The hard part of this site is that it is greasy and polar at once. The target is a DUF4384 domain-containing protein from Cyanophyceae, and the binder is a nanobody, the single-domain VHH type. On the target, Phe71, Leu72, Pro75, Phe95, Ile99, Leu102, Phe104 and Leu107 offer hydrophobic surface, but strands and loops run through the same patch, so there are also backbone groups that want hydrogen bonds. Arg97 adds a positive charge at one side. A good binder has to cover the grease without leaving the polar groups unsatisfied.

Every structure and every binding effect below was computed, and none was measured. Residues are numbered sequentially along each chain as shown, so the nanobody numbers don't follow an antibody scheme.

Target: MKINILKKSIIAFGISTIFLATPSHAQSAILTVNASEARGLNSKAIEIKVWTGRATAVDFSGVNERITQIFLADPTHFTYATDTSLDSGQATTVFLRKIQPLKFPNLTTTNITNLFVKTKTTDGKAHLYTFNLLYSNSSPAYSGLSLSNQTPLPDGREPTLQVGTFRRATINDIERGLVSAIRKGYTPPSDPVVTKVREFIALARNTSDKSLVEIAQNIKVSLPLLTELGLLGIEDNFKKPIPKQPTRF

Starting nanobody, the first baseline: QVQLAESGGGLVQAGGSLRLSCAASGRTFRAHAMGWFRQAPGKERDFVAGIYVDVGKTYYADSVKGRFTITRDNYKNTLYLQMDSLKPEDTAVYYCKGLFINGENLEQYDVWGQGTLVTVSS

In silico complex, binder last:
């Protein structure tokens, strides 16, 4: 009896450990970065890690900008190439790679240097992006950065709220749920709760560093209410086809 | 592969001048950095002069500063070392070294030349 129980426990533990130990393939290879943040308008320069034996991409196609000039302040540990010639006016991606330096006396080098990227927008304005480059021997966390005018979540995924055991609601689901609740007469359009939920939706769309739960707590919106609206919006979405575009890269 | 070939060595009297050349041939990649090194008889190979191409900054050993000038002709893909006010202590085999980058995959290739002998007589 004791030996049989121990064998079952070891087998169950081993099976569970094996399955839990394999989620290393779930991460996105490309991280989304806010373009105004990378221009240093609201924060310090964005860090870019470059791993030994790999290239790291910096992609401006998501903001519809073309690269006009690149300046690598210290070329001793890094090099770069673009997806097409800068003279073409069509380059949108910089690829960065770590190199071993050709060492000279009095050559001062650091593990960190600056990368500056100048771009041109479709309406002819110039932008300057600033990055801190550093190399890493750790496990690669990403293969590149994509610039966006939106504020993404820290892990680059769309924010969601848990609304059931196997269900998560997006911000759009919650918004559809609010519209449905008004249409069904659950909530008058003039009810103060409608204003509060719309404030939540606006904050959730414009805040990248907080969960939907944190935002709801900060502005004192009922989580049970948001859960109910999320469920209602998911149900409403199943009755209408809503086209979705595939994720690029 | 990239190959480097030095030329311009020879015998010169102290106070004289020589110009060394280092021509790149074979598959041509982008030159990221290049330099001159020398090895005197019985000594280790020492740095002489270098350049990081994109930045355009040059570097010199203290023993040659003011007498030697490193330049590069990007069109000819050739590195030069102008050596003036030569001293017997400058007698060595001079080697060219290049750090090349394949622009398609960013792979690094470090290449040495075979060397050219410079002899400075007193």
């Amino acid at each position: 009896m004791k030996i049989n129980i121990l064998k079952k426990s070891i087998i169950a533990f081993g099976i569970s450990t094996i399955f839990l130990a394999t989620p290393s393939h779930a991460q996105s290879a490309i991280l989304t970065v806010n373009a105004s943040e990378a221009r240093g308008l609201n924060s310090k320069a964005i860090e870019i890690k470059v791993w030994t034996g790999r290239a790291t991409a910096v992609d401006f196609s998501g903001v519809n900008e073309r690269i006009t000039q690149i300046f690598l302040a210290d070329p001793t540990h890094f090099t770069y190439a673009t997806d097409t010639s800068l003279d073409s006016g069509q380059a949108t991606t910089v690829f960065l790679r770590k190199i071993q330096p050709l060492k000279f006396p009095n050559l001062t080098t650091t593990n960190i240097t600056n990368l500056f990227v100048k771009t041109k927008t479709t309406d002819g304005k110039a932008h300057l992006y600033t990055f801190n480059l550093l190399y890493s021997n750790s496990s690669p966390a990403y293969s590149g950065l994509s610039l966006s005018n939106q504020t993404p979540l820290p892990d680059g995924r769309e924010p969601t709220l848990q609304v059931g055991t196997f269900r998560r609601a997006t911000i759009n689901d919650i918004e559809r749920g609010l519209v449905s609740a008004i249409r069904k007469g659950y909530t008058p359009p003039s009810d103060p709760v409608v204003t509060k939920v719309r404030e939540f939706i606006a904050l959730a769309r414009n805040t990248s560093d907080k969960s939907l739960v944190e935002i709801a707590q900060n502005i004192k919106v009922s989580l049970p209410l948001l859960t109910e609206l999320g469920l209602l919006g998911i149900e409403d979405n199943f009755k209408k086809p809503i086209p979705k575009q595939p994720t690029r890269f | 592969q990239v190959q480097l070939a030095e030329s311009g060595g020879g015998l010169v009297q102290a106070g004289g001048s020589l110009r060394l050349s280092c021509a790149a041939s074979g598959r041509t990649f982008r030159a990221h950095a290049m330099g001159w090194f020398r090895q005197a008889p019985g000594k280790e190979r020492d740095f002489v002069a270098g350049i990081y191409v994109d930045v355009g900054k040059t570097y010199y050993a203290d023993s040659v500063k003011g007498r030697f000038t490193i330049t590069r002709d990007n069109y000819k893909n050739t590195l030069y070392l102008q050596m003036d006010s030569l001293k017997p202590e400058d007698t060595a085999v001079y080697y060219c070294k290049g750090l090349f980058i394949n622009g398609e995959n960013l792979e690094q290739y470090d290449v040495w030349g075979q060397g050219t002998l410079v002899t400075v007589s007193s």

The first mutant carried Arg30→Met and Leu106→Tyr. In the baseline, Arg30 in CDR1 hydrogen-bonded to the target's Thr79 and to the backbone of Tyr80, while Leu106 in CDR3 packed against Tyr80, Ala81, Phe95, Leu96 and Arg97. The pair was predicted to impair binding badly, and the model couldn't settle on a way for the mutant to dock, so there are no new contacts to read. One likely factor is that Met can't replace the hydrogen bonds of Arg30, but the two mutations weren't separated. The baseline stayed as it was.

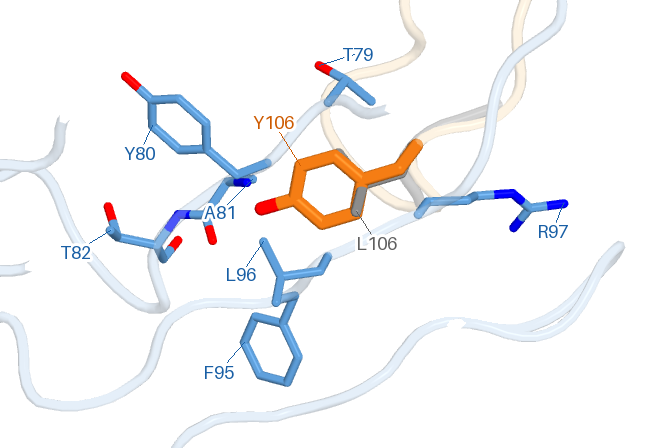
Close-up of Leu106→Tyr laid onto the earlier design's pose, near target residues Tyr80, Ala81, Phe95 and Arg97, with the old side chain gray, the new one orange and the target's residues blue. The close-ups each come from a single predicted structure, whose polar contacts are dashed; the discussion ignores those that don't recur across predictions.

Next came Tyr52→Trp with Lys97→Phe. Tyr52, in CDR2, packed on Pro75, Thr76, Leu102 and Phe104 and hydrogen-bonded to the backbone of Leu102. Lys97, in CDR3, lay against Leu102. Predicted affinity was lower. Trp52 picked up Leu107 but lost Thr76 and the hydrogen bond, and Phe97 made only slight contact with Phe104. Trp has no hydroxyl, which may be why the bond to Leu102 went missing. The baseline was unchanged.

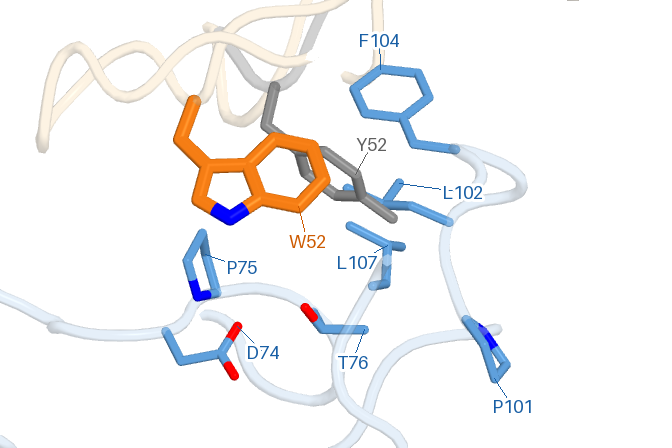
Close-up of Tyr52→Trp with target residues Pro75, Thr76, Leu102, Phe104 and Leu107.

The next mutant paired Gly50→Arg with Leu106→Val. Gly50, in CDR2, only grazed Phe104, and Leu106 had the broad hydrophobic contact described above. This pair, too, was predicted to impair binding, and the modelled pose shifted. Arg50 packed on Leu102, and Val106 gained a hydrogen bond from its own backbone to Arg97, but it no longer reached Tyr80 or Leu96. Tyr52 also lost its hydrogen bond to Leu102. Val is smaller than Leu and probably filled the area around Phe95 less well, though Arg50 may share the blame. Neither mutation was kept.

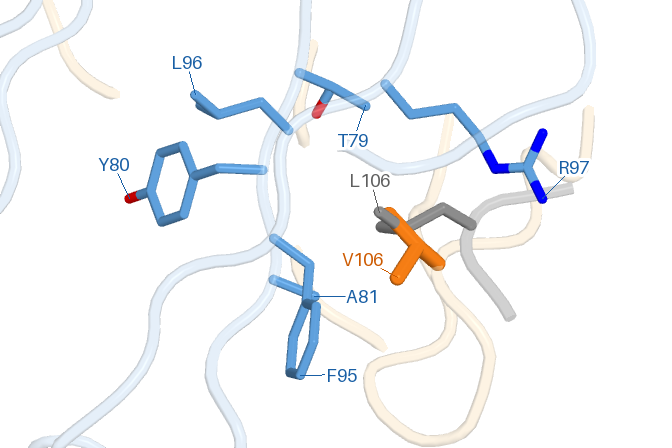
Close-up of Leu106→Val with target residues Tyr80, Ala81, Phe95, Leu96 and Arg97.

Arg30→Gln and Ile101→Val were then tried together. Arg30 still had its hydrogen bonds to Thr79 and the Tyr80 backbone, and Ile101, in CDR3, packed on Thr79. Predicted affinity dropped again. Gln30 held no steady contact with the target, whereas Val101 kept the packing on Thr79. Gln is shorter than Arg and uncharged, so the loss of Arg30 is the likelier cause, but that remains an inference from a double mutant. The baseline still had the starting sequence.

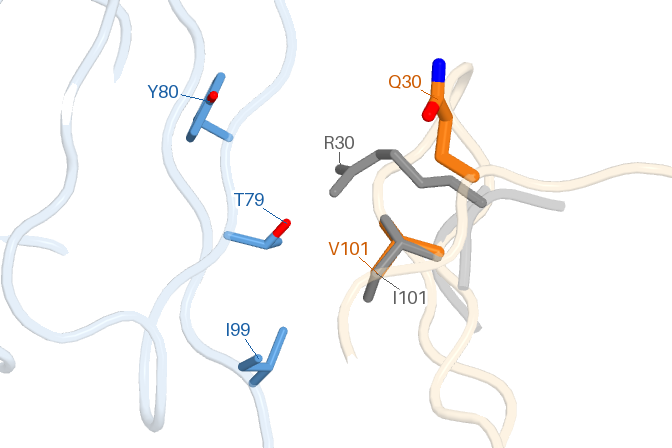
Close-up of Arg30→Gln and Ile101→Val with target residues Thr79, Tyr80 and Ile99.

The following mutant combined His32→Trp in CDR1 with Gly103→Met in CDR3. His32 packed on Thr79 and Ile99 and hydrogen-bonded to the backbone of Pro75, while Gly103 barely met Ala81. This pair was predicted to improve binding. Trp32 kept the hydrogen bond and spread its contact to Leu72, Pro75 and Tyr80 as well as Thr79 and Ile99. Met103 added little contact of its own. The larger aromatic surface of Trp is the plausible reason, although Met103 was never tested apart from it. Both mutations went into the new baseline, where Arg30 kept only its bond to the Tyr80 backbone, Asp54 now hydrogen-bonded to Tyr80, and the backbone of Leu106 bonded to Arg97.

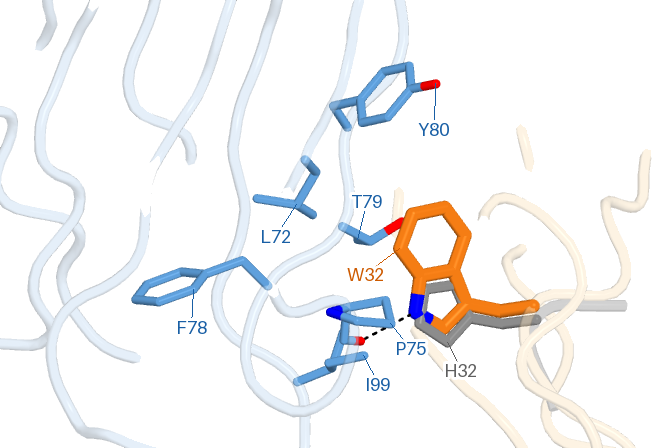
Close-up of His32→Trp with target residues Leu72, Pro75, Thr79, Tyr80 and Ile99.

On that background, Asp54→Glu was combined with Leu106→Asp. Asp54, in CDR2, both hydrogen-bonded to and packed on Tyr80. Leu106 packed on Ala81, Phe95 and Arg97. The mutant's predicted affinity was lower. Glu54 kept the hydrogen bond but not the packing, and Asp106 touched only Arg97, giving up Ala81, Phe95 and the backbone bond. A small charged side chain is a poor partner for Ala81 and Phe95, even with Arg97 close by, and that probably contributed. The baseline kept Asp54 and Leu106.

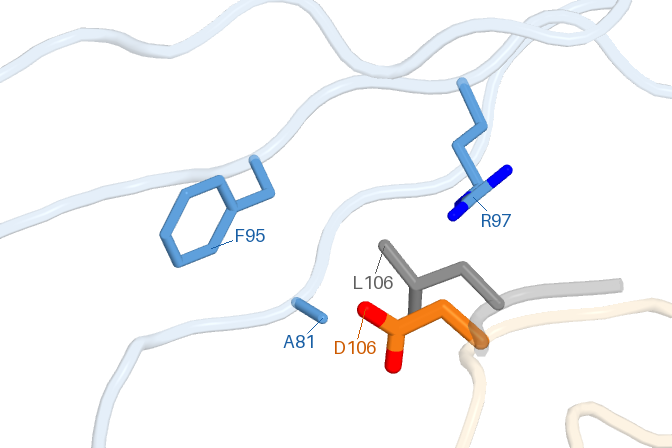
Close-up of Leu106→Asp with target residues Ala81, Phe95 and Arg97.

Ala33→Pro was tested by itself. Ala33, in CDR1, made a small packing contact with Leu102. The mutation was predicted to impair binding severely, with no dependable docked arrangement. Since proline restricts the backbone, it may have disturbed the shape of CDR1, but there are no modelled contacts to confirm that. Ala33 stayed.

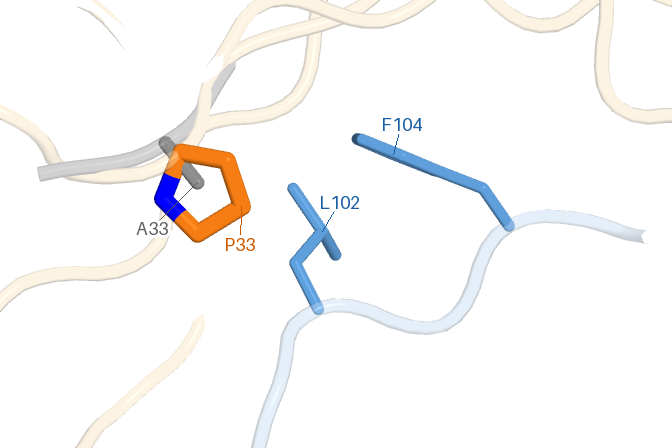
Close-up of Ala33→Pro laid onto the earlier design's pose, with target residues Leu102 and Phe104.

The next mutant had Val55→Ala in CDR2 and Ile101→Thr in CDR3. Val55 packed on Pro75, and Ile101 packed on Thr79. Predicted affinity was much lower, and again the model found no pose it could trust. Ala is smaller than Val and Thr is more polar than Ile, so both changes reduced hydrophobic surface. That fits the direction of the result, but not obviously its size. The baseline was unchanged.

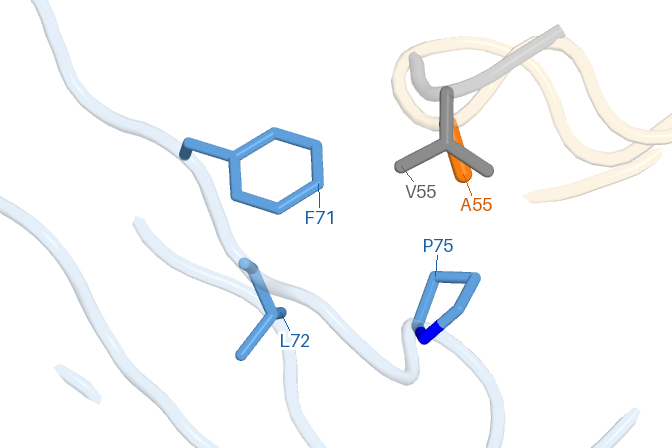
Close-up of Val55→Ala laid onto the earlier design's pose, with target residues Phe71, Leu72 and Pro75.

Tyr52→Trp then came back as a single mutation, now alongside Trp32. Tyr52 still packed on Pro75, Thr76, Leu102 and Phe104 and bonded to the Leu102 backbone. By itself, the mutation was predicted to impair binding by a large margin, and no reliable pose emerged. So Trp52 looks harmful without any help from a change at Lys97, at least in this background. As before, the missing hydroxyl is a reasonable suspect. Tyr52 was retained.

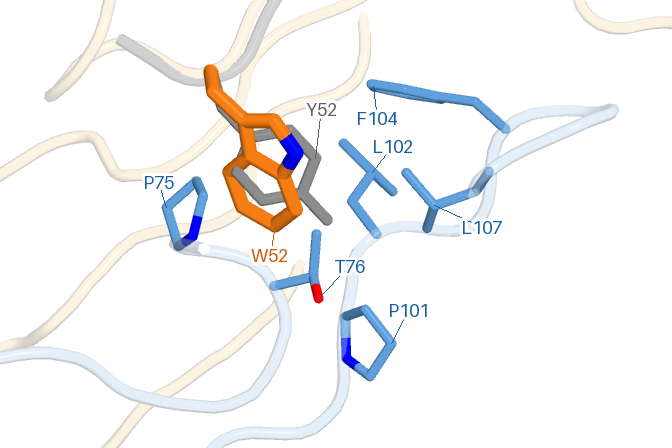
Close-up of Tyr52→Trp laid onto the earlier design's pose, with target residues Pro75, Thr76, Leu102, Phe104 and Leu107.

Ile51→Leu and Tyr59→Phe made up the next mutant, both in CDR2. Ile51 barely reached Phe104, and Tyr59 packed on Phe104 and Leu107. On paper these are gentle swaps, yet the pair was predicted to be far worse, with no trustworthy pose. The earlier contacts don't explain it: Phe59 should still be able to pack, and Ile51 had little contact to lose. Neither mutation was carried forward.

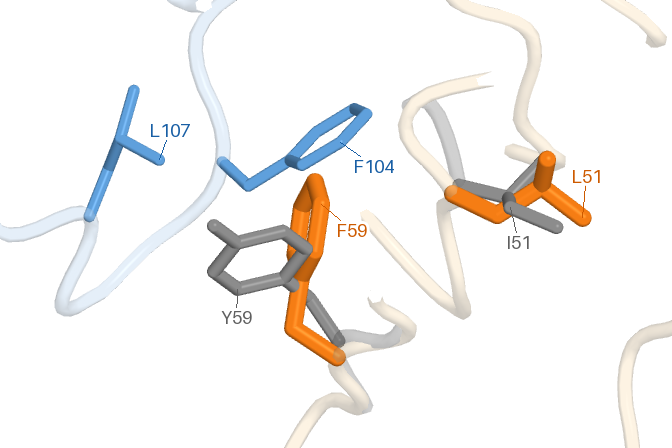
Close-up of Tyr59→Phe and Ile51→Leu laid onto the earlier design's pose, with target residues Phe104 and Leu107.

A harsher pair followed, Tyr52→Ser with Tyr59→Lys. Together, the two tyrosines covered Pro75, Thr76, Leu102, Phe104 and Leu107. Predicted affinity fell sharply, and the docking was again unresolved. Replacing two aromatic rings with a small polar side chain and a charged one would be expected to give up much of that hydrophobic contact. How much each mutation cost can't be said. The baseline kept both tyrosines.

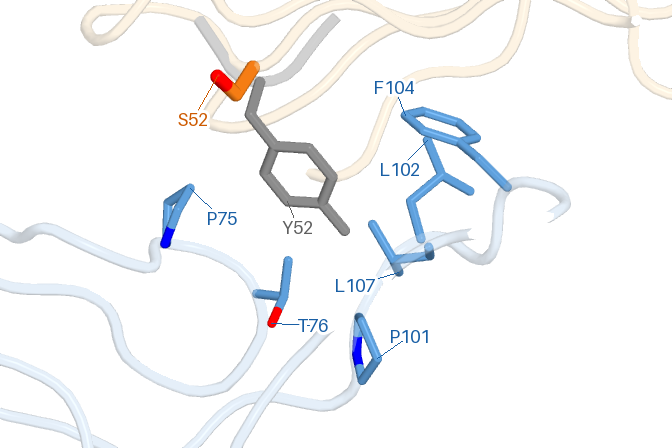
Close-up of Tyr52→Ser laid onto the earlier design's pose, with target residues Pro75, Thr76, Leu102, Phe104 and Leu107.

Val55→Gln and Glu107→Asp came next. Val55 packed on Pro75, and Glu107, in CDR3, scarcely met Arg97. This mutant was predicted to improve binding. Gln55 packed on Phe71 and hydrogen-bonded to the backbone of Leu72, while Asp107 formed a salt bridge with Arg97. Polar and charged partners were probably met on both sides, but the two gains can't be told apart. Both mutations joined the baseline.

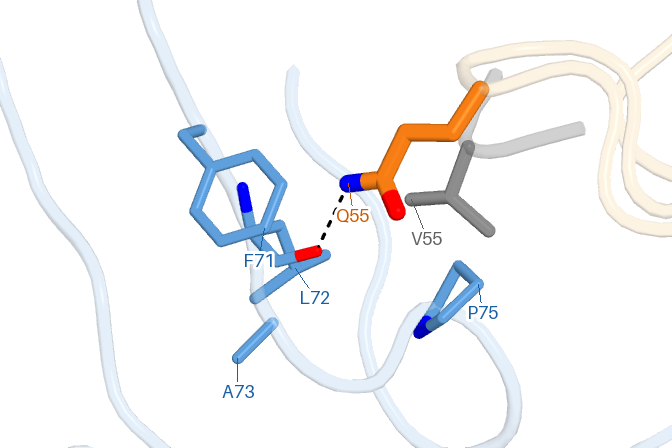
Close-up of Val55→Gln with target residues Phe71, Leu72, Ala73 and Pro75.

Gln108→Glu was a single mutation in CDR3. Gln108 packed on Ile99 and hydrogen-bonded to the backbone of Gln100. The mutant was predicted to bind less well, yet Glu108 kept both contacts. The contacts therefore don't account for the drop. The added negative charge is the obvious difference, but how it would hurt isn't visible. Gln108 remained.

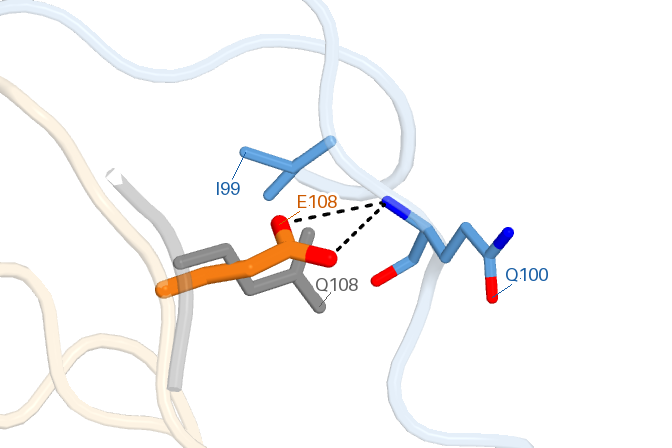
Close-up of Gln108→Glu with target residues Ile99 and Gln100.

Leu99→Ser, also in CDR3, was tried alone. Leu99 packed on Leu102. The predicted loss was large, even though the complex still docked and Ser99 still touched Leu102. Arg30 and Gln55 even gained contacts, with Tyr80 and Pro75 respectively. Ser is small and polar, so it probably gave Leu102 much less hydrophobic cover than Leu did. The baseline held on to Leu99.

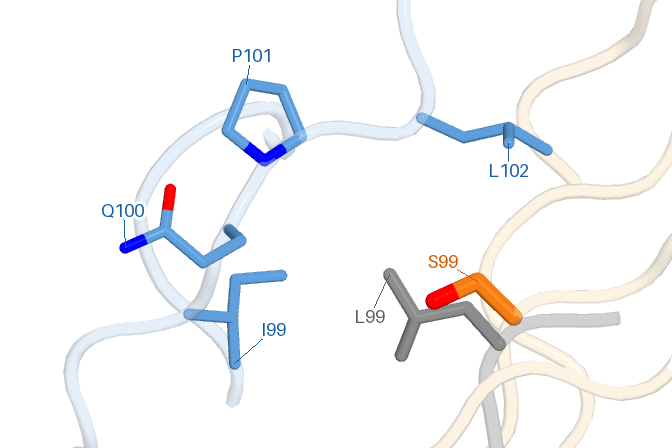
Close-up of Leu99→Ser with target residues Ile99, Gln100, Pro101 and Leu102.

Asp54→Tyr was the next single mutation. Asp54 hydrogen-bonded to Tyr80 and packed on it. The mutation was predicted to improve binding. Tyr54 kept the bond to Tyr80, added hydrogen bonds to the backbones of Ile70 and Leu72, and packed on Leu72, Pro75 and Tyr80. A side chain that is both aromatic and able to hydrogen-bond seems well suited to this mixed surface. Tyr54 entered the baseline, in which Gln55 now packed on Pro75 and bonded to the backbone of Ala73.

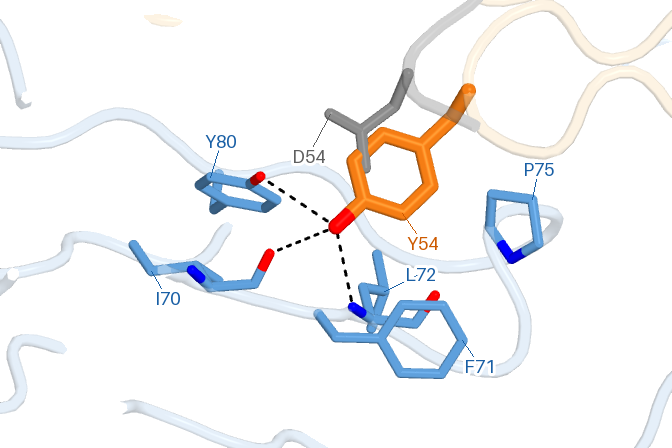
Close-up of Asp54→Tyr with target residues Ile70, Leu72, Pro75 and Tyr80.

With Tyr54 in place, Gln55→Thr was tested alone against those Pro75 and Ala73 contacts. Predicted affinity was essentially unchanged. Thr55 kept the packing on Pro75 but lost the hydrogen bond, which suggests that this bond counted for little in the prediction. With no gain to justify a swap, Gln55 stayed.

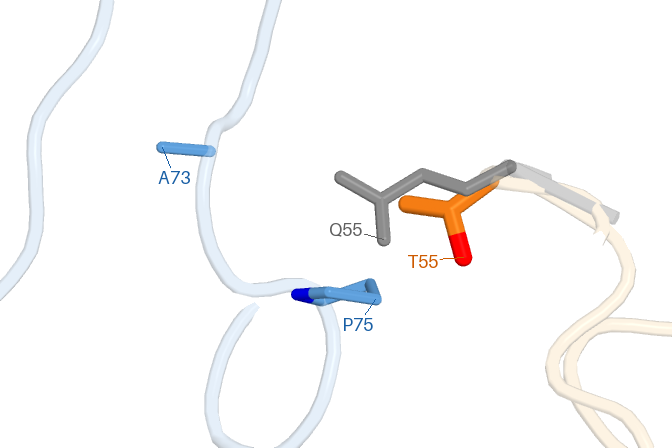
Close-up of Gln55→Thr, with the old binder laid onto the new pose, and target residues Ala73 and Pro75.

Ile51→Met and Leu106→Glu were then combined. Ile51 still only brushed Phe104, and Leu106 packed on Ala81, Phe95 and Arg97. The pair was predicted to impair binding strongly. Met51 changed little in its own contact. Glu106 stayed against Ala81 and Phe95 but lost Arg97, and Tyr54 lost its hydrogen bond to Tyr80. Putting a negative charge against Ala81 and Phe95 is the likely problem, though Met51 can't be cleared. Neither was adopted.

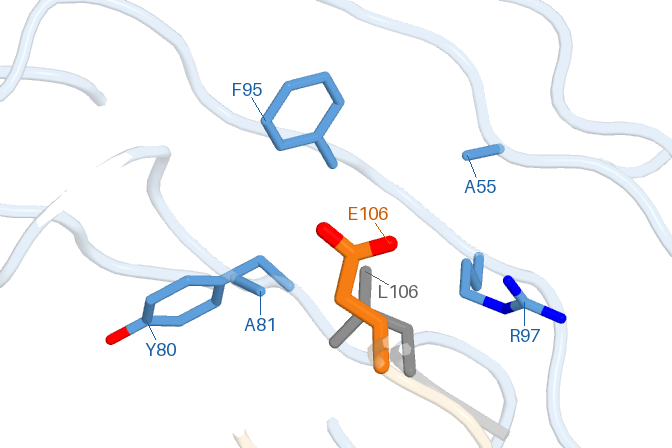
Close-up of Leu106→Glu with target residues Tyr80, Ala81, Phe95 and Arg97.

That left the Asp54→Tyr mutant as the overall best. It differs from the start by His32→Trp, Asp54→Tyr, Val55→Gln, Gly103→Met and Glu107→Asp. Its predicted affinity is far higher than the starting design's, and the model is confident of its interface.

Final nanobody: QVQLAESGGGLVQAGGSLRLSCAASGRTFRAWAMGWFRQAPGKERDFVAGIYVYQGKTYYADSVKGRFTITRDNYKNTLYLQMDSLKPEDTAVYYCKGLFINMENLDQYDVWGQGTLVTVSS

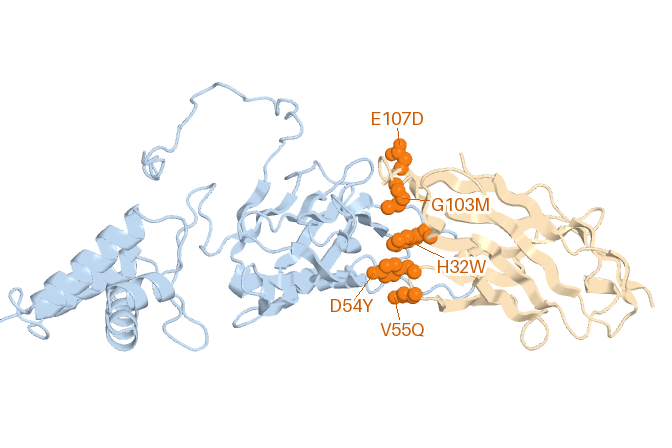
The whole final complex, with the target pale blue, the binder pale orange and the side chains that differ from the start shown as orange spheres.

Taken together, the predictions favor aromatic side chains that can also hydrogen-bond. Tyr54 has the cleanest support, as a single mutation that reaches Leu72, Pro75, Tyr80 and nearby backbone. Tyr52 is best left alone: Trp was harmful there by itself, and Ser failed as part of a pair. Trp32 looks valuable for its broad contact, though it arrived with Met103. Tyr59 is worth keeping, but only paired mutations tested it.

In CDR3, the predictions favor a hydrophobic Leu99 against Leu102, and Ser there was costly on its own. Leu106 suits Ala81 and Phe95. Tyr, Val, Asp and Glu all appeared in losing mutants, always with a partner, so the pattern is suggestive rather than proven. Negative charge seems better placed at position 107, where Asp pairs with Arg97, than at 106 or 108. Arg30 deserves caution too, since both the Met and Gln pairs lost ground.

Position 55 is more forgiving, with Gln and Thr predicted to be equivalent once Tyr54 is present. Avoid proline at 33, and don't assume that a conservative swap is safe here: some of the mildest changes were predicted to be among the most damaging.